The target is 4a-hydroxytetrahydrobiopterin dehydratase from vascular plants (Tracheophyta), possibly a single domain of it.

Target sequence: MITTCLFFFFSCTLHLMDDLSSKKCIPCDSKDIRAMTDEAAHTLKPKVPGWDLVTDGSILKLRRSWKVKSFTKGLEFFQVIAEVAEAEGHHPDLHLVGWNNVKLDIWTHSVSALTENDFILAAKINALDVQHLLRRTN

Starting minibinder: QLERYELERDGKPPLSFEVDPKDKDAMIRKAKEVLRELGLDPKDYDYKVGPSKHIKEPVAYADKNTLFFGSAKGNGFYLIARRKQ

The two are predicted to dock like this:
């Protein structure tokens, strides 16, 4: 019991970095969808390492960029992301420009803001095994 | 009444600091001190302070563009320092 509890707490501490990846997005048309404040978004930011909080046209968004090995690897990356997004019912903006520069923006259109769903999606994308598609980042 | 924050650092001991989270000017001054300890120039940053309403435990993080810390105390504030583009 005590040893199991200590292991569980250690797993919960490591799982706090991945806690969002185990959650399920709520429907985007639910009246439980709520725009997050700047405070709430920044409080969650440590749970999605690699993503930046950026303001674009007065909307706070999650943004992450990657460099892929080739244009075709970029399309493969999008397909893997698409599978997660379809399973969650929540979709990022996908950008592939200059043949190997990928940028994702995640935000919730129905409230023109960030919601917990955006952080859940970012965490699930972080959990994907996609290193074989990527160039080394600068 | 001071509140204690811990800021995790890769490969180094956490950076600990204290500040009165109900004093906006003190929070900005502390943010500048923390940025200097991180080897960063406070003049490269813009600062925003607002009321802390959703924080259950003191929280702090820093990445390449942001220093954030937020109070768990009632009537306390959060601070966002964002690197200028």
């Amino acid at each position: 019991m005590i040893t199991t509890c200590l292991f569980f707490f250690f797993s919960c501490t490591l799982h706090l970095m991945d806690d969002l990846s185990s959650k399920k997005c709520i429907p985007c048309d639910s009246k439980d969808i709520r725009a997050m404040t700047d405070e709430a978004a920044h409080t969650l930011k440590p749970k999605v390492p690699g993503w930046d909080l950026v303001t674009d046209g007065s909307i706070l968004k999650l943004r992450r960029s990657w460099k892929v090995k080739s244009f075709t690897k970029g399309l493969e990356f999008f397909q893997v992301i698409a599978e997660v997004a379809e399973a969650e019912g929540h979709h990022p903006d996908l950008h592939l420009v200059g043949w190997n520069n990928v940028k994702l923006d995640i935000w919730t259109h129905s409230v023109s803001a960030l919601t917990e769903n955006d952080f859940i999606l970012a965490a699930k994308i972080n959990a994907l095994d996609v290193q074989h598609l990527l160039r080394r980042t600068n | 009444q001071l509140e204690r924050y811990e800021l995790e650092r890769d490969g180094k001991p956490p950076l600990s600091f204290e500040v009165d989270p109900k004093d906006k000017d003190a929070m900005i001054r502390k943010a500048k001190e923390v940025l200097r300890e991180l080897g960063l120039d406070p003049k490269d940053y813009d600062y925003k302070v607002g009321p802390s309403k959703h924080i259950k435990e003191p929280v702090a993080y820093a990445d390449k563009n942001t220093l954030f810390f937020g109070s768990a105390k009632g009537n306390g504030f959060y601070l966002i320092a964002r690197r200028k583009q």

All structures and effects described here were computed by a prediction model, and real binding may differ.

## Mutant 1: F68L

F68L ranked far worse than its parent, the starting design. F68, on binder strand 5, had rested against H42 in a target helix. With leucine, the model could not place the binder reliably. Leucine is hydrophobic too, but smaller and not flat, so the histidine may favor an aromatic partner.

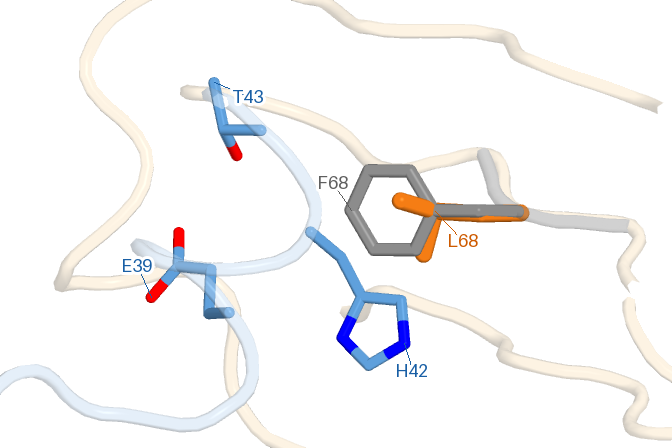
F68L overlaid on the parent's pose near target E39, H42 and T43, with the old side chain gray, the new one orange and target residues blue. The close-ups each come from a single predicted structure, whose polar contacts are dashed; the text follows the consensus of the predictions, so the two can differ.

## Mutant 2: P51L and I80F

Combining P51L with I80F gave a much poorer predicted binder. P51, on strand 3, had only grazed target E39, while I80, on strand 6, had packed against target H42. No dependable complex emerged. Phenylalanine may have crowded the histidine, or losing the rigid proline may have altered the backbone.

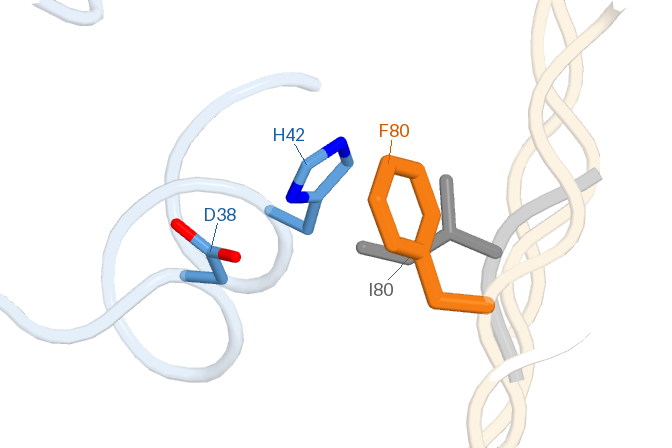
I80F beside target D38 and H42.

## Mutant 3: F68M

The predicted effect of F68M was strongly negative, and the binder's position became uncertain. Methionine is flexible and nonpolar, yet like leucine it did not substitute for the ring against target H42. Hydrophobicity alone seemed insufficient here.

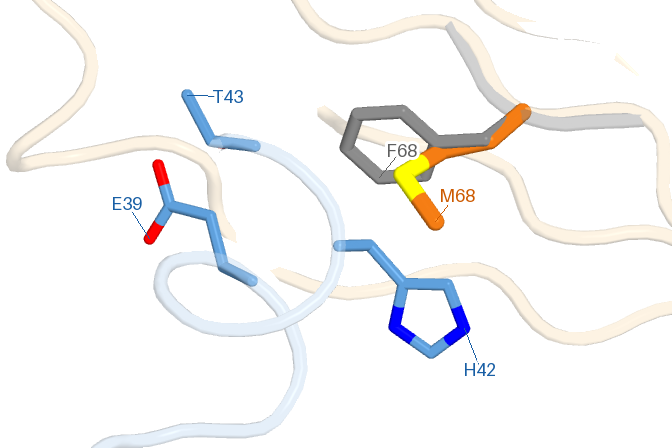
F68M overlaid on the parent's pose, with target E39, H42 and T43.

## Mutant 4: T66R and R82Q

The mutant carrying T66R and R82Q was far inferior by the score. T66, on strand 5, had brushed target H42, and R82, on strand 6, had hydrogen-bonded to the backbone of target L53. No clear binding mode remained. A long, charged arginine might fit badly beside the histidine, though the two mutations could not be judged separately.

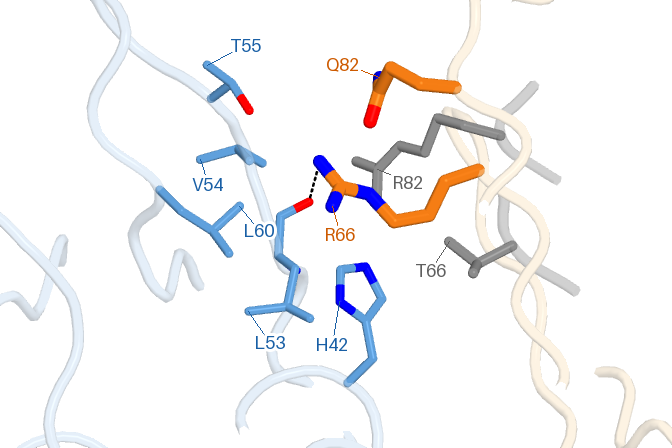
T66R and R82Q with target H42, L53, V54, T55 and L60.

## Mutant 5: P51K and I80Q

With P51K and I80Q, the design was expected to be a much weaker binder, and its placement was unreliable. Polar glutamine replaced the isoleucine that had packed on target H42, plausibly weakening a nonpolar patch. However, the proline near target E39 was also removed, as in mutant 2, so either position could have been responsible.

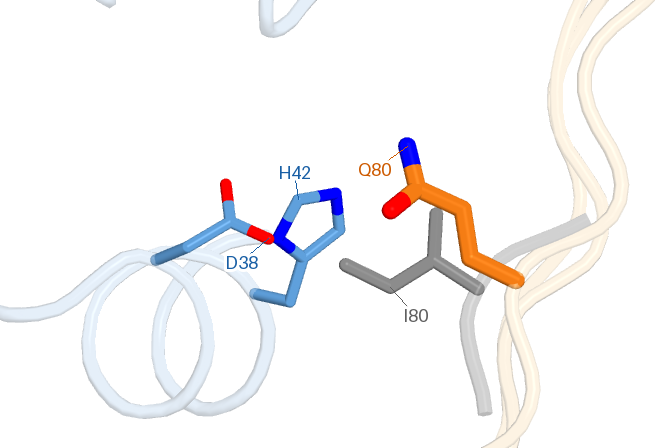
I80Q near target D38 and H42.

## Mutant 6: H54E

H54E ranked better and became the new parent. The histidine, in a binder loop, had packed on target E39 and made a backbone hydrogen bond to it. Glutamate kept both interactions, and also packed against and hydrogen-bonded to T37 in a target loop. The neighboring binder residue I55 gained a backbone hydrogen bond to E39.

A carboxylate is a good acceptor for a threonine hydroxyl. The added bonds may have outweighed the cost of placing a negative charge near E39.

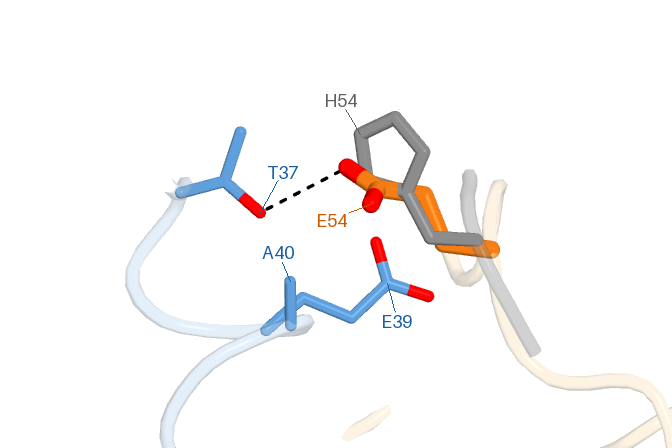
H54E with target T37, E39 and A40.

## Mutant 7: R82K

R82K left the ranking essentially unchanged, so the H54E parent was kept. Lysine preserved arginine's hydrogen bond to the backbone of target L53 and added one to target H42. Both side chains are long, positive donors, and the extra bond brought no evident benefit.

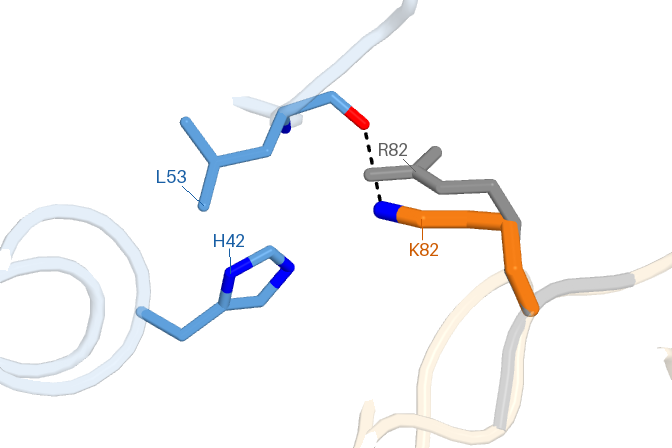
R82K near target H42 and L53, with the parent overlaid on the new pose.

## Mutant 8: E54K

The predicted effect of E54K was about neutral, and glutamate stayed. Lysine made no lasting contact with the target, giving up the interactions with T37 and E39. Binder I55 also left E39, and both it and binder V59 packed on target T43. The loop apparently had another, comparable arrangement, so the T37 bond was useful at most, not essential.

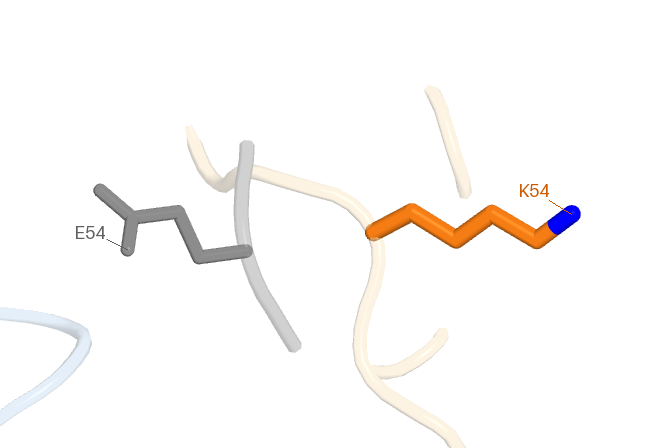
E54K with the parent overlaid on the new pose and no target residue near enough to draw.

## Mutant 9: K48M and F68Y

Together, K48M and F68Y ranked far below the parent. K48, on strand 3, had formed a salt bridge with target D38, and F68 had packed against target H42 and T43. The model found no convincing complex. Methionine cannot supply the charge, and tyrosine's hydroxyl may not have fitted against the helix; either could have done the damage.

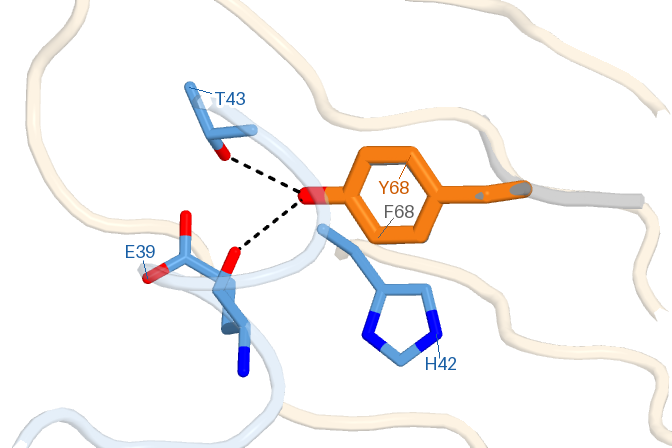
F68Y beside target E39, H42 and T43.

## Mutant 10: P51V and D63E

P51V with D63E was a far poorer predicted binder. Valine lost proline's faint touch on target E39. On strand 4, glutamate formed a salt bridge with target K45, which D63 lacked in this parent, but remained near the like-charged target D52.

The binder also shifted. Its S52 packed on target E39, and its I55 and V59 on T43, while the K48 salt bridge to D38 and the backbone bonds from K53 and E54 to E39 disappeared. The new contacts seemingly could not compensate for those anchors.

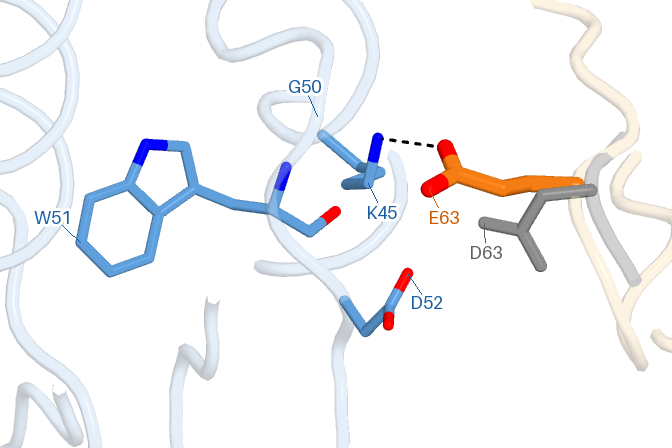
D63E with target K45, G50, W51 and D52.

## Mutant 11: K48N and D63H

The pair K48N and D63H was inferior by the score. Asparagine, short and neutral, lost the salt bridge to target D38 and found no stable replacement. Histidine removed the like-charge pairing with target D52, hydrogen-bonded to it instead and packed on target K45. Binder K64 also settled against D52. Since those changes looked favorable, the lost salt bridge was the likelier cause, although neither mutation was tested alone.

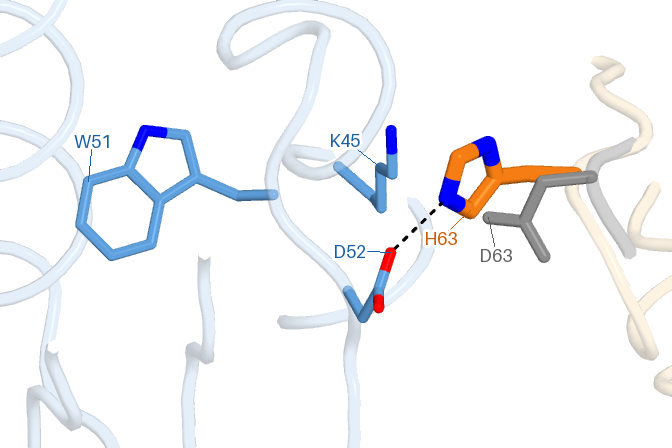
D63H near target K45, W51 and D52.

## Mutant 12: N65L

N65L had a large negative predicted effect, leaving the binding mode unresolved. This loop asparagine had made only marginal contact with target D52, so the contacts did not explain the result. Asparagine often supports tight turns, and leucine may have disturbed the loop's shape.

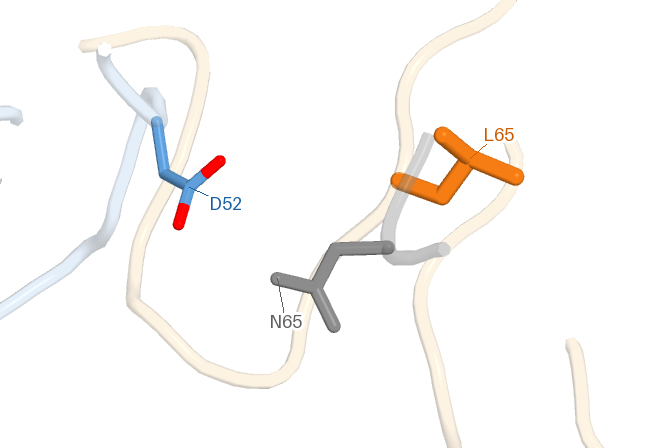
N65L overlaid on the parent's pose, near target D52.

## Mutant 13: I55A and R82E

The mutant with I55A and R82E was superior by the score and became the parent, retaining H54E. In the loop, I55 had packed on target E39 and made a backbone hydrogen bond to it, whereas alanine only skimmed E39 and T43. Glutamate at 82 lost the bond to the backbone of target L53 and just reached H42. Meanwhile, binder E54 gained packing on target A40.

Contacts were mostly lost, so they explained the improvement poorly. A smaller neighbor may have let E54 settle against the helix, but neither mutation could be credited alone.

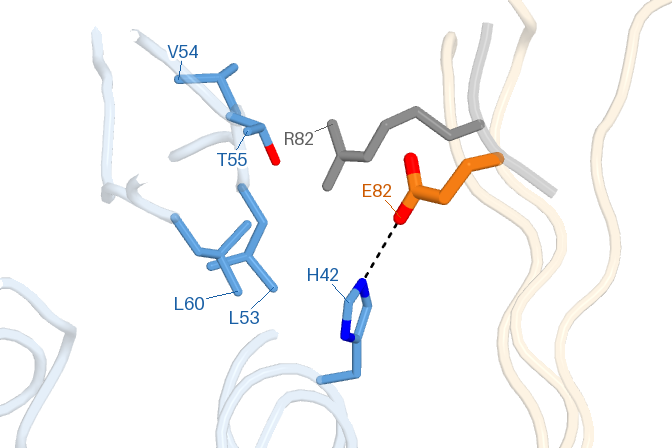
R82E with target H42, L53, V54, T55 and L60.

## Mutant 14: A55L and E57M

Adding A55L and E57M produced a design expected to bind much more weakly. Leucine packed on target T43, which alanine had hardly reached. Methionine packed on target C12 and T13, whereas the loop's E57 had had no stable partner. Binder S52 also gained a hydrogen bond to target E39, and binder D63 a salt bridge with K45. These gains did not account for the decline: more contacts need not mean a better design.

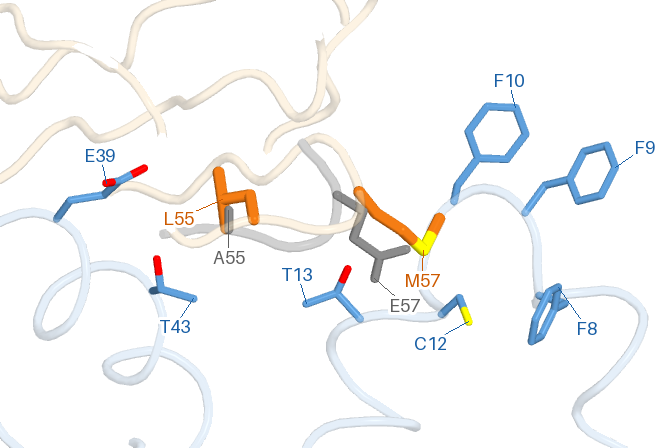
A55L and E57M with target F8, F9, F10, C12, T13, E39 and T43.

## Mutant 15: Y78K

Y78K ranked far worse than the parent. The tyrosine, on strand 6, had lain against target E39, and without it the binder could not be placed with confidence. Although lysine offered a complementary charge, this site seemed to depend more on a broad ring covering the glutamate's side chain.

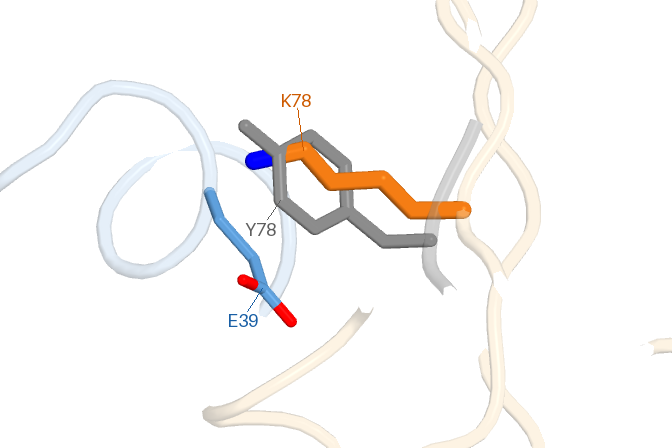
Y78K beside target E39.

## Mutant 16: F68Q

F68Q was a much poorer predicted binder, with no well-defined complex. Glutamine can form hydrogen bonds but lacks the flat, nonpolar face that F68 had presented to target H42 and T43. Like leucine and methionine, it pointed to a need for the ring.

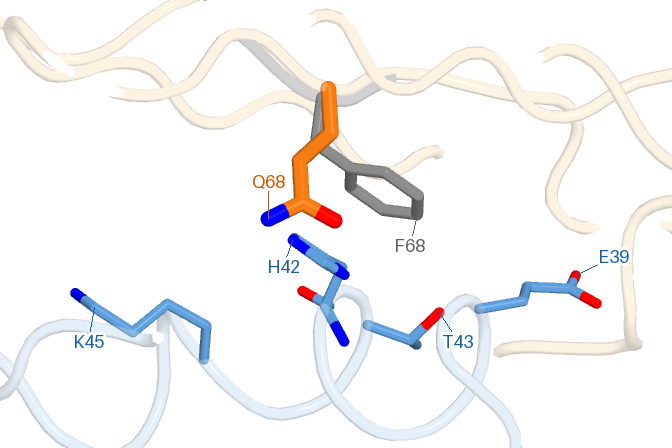
F68Q overlaid on the parent's pose, with target E39, H42, T43 and K45.

## Mutant 17: E57F and K64L

The predicted effect of E57F with K64L was sharply negative, and the binder's placement was again uncertain. E57 had made no persistent target contact, but K64, also in a loop, had formed a salt bridge with target D52 in this parent. Leucine could not preserve that pairing. A hydrophobic residue at 57 may also have hurt, since mutant 14 carried one too.

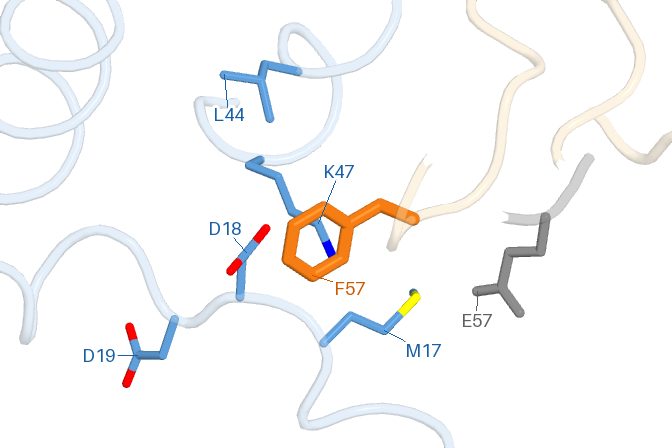
E57F overlaid on the parent's pose, with target M17, D18, D19, L44 and K47.

## The final design

The best design was mutant 13, carrying H54E, I55A and R82E. It ranked far better than the start, and its interface was predicted with confidence.

Final sequence: QLERYELERDGKPPLSFEVDPKDKDAMIRKAKEVLRELGLDPKDYDYKVGPSKEAKEPVAYADKNTLFFGSAKGNGFYLIAERKQ

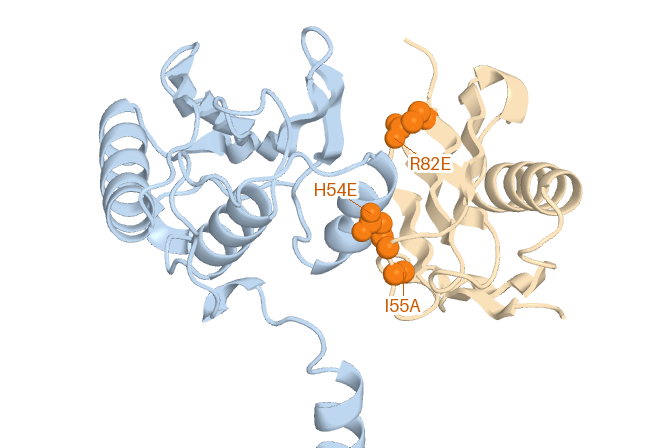
The final complex, with the target pale blue, the binder pale orange and side chains changed from the start as orange spheres.

## What the predictions favor

The predictions favored a nonpolar, largely aromatic strand surface against the target helix running from D38 to P46. Binder F68 covered H42 and T43, Y78 covered E39, I80 packed on D38 and H42, and Y61 lay against H42, K45 and P46. Single mutations supported the rings at 68 and 78. I80 was changed only alongside P51, and Y61 was never varied.

Around this patch, the favored design paired lysines with target aspartates: K48 with D38, and K64 with D52. Binder K53 and E54 made backbone hydrogen bonds to target E39, and E54 also bonded to T37, although lysine at 54 did about as well. Alanine at 55 and glutamate at 82 were favored as a pair, and the bond to the target's L53 backbone was dispensable.

The predictions argued against removing the rings at 68 or 78 and against leucine in place of N65. With less certainty, because the mutations came in pairs, they also disfavored replacing P51, neutralizing K48 or K64, placing arginine at 66, and putting large hydrophobic side chains at 57.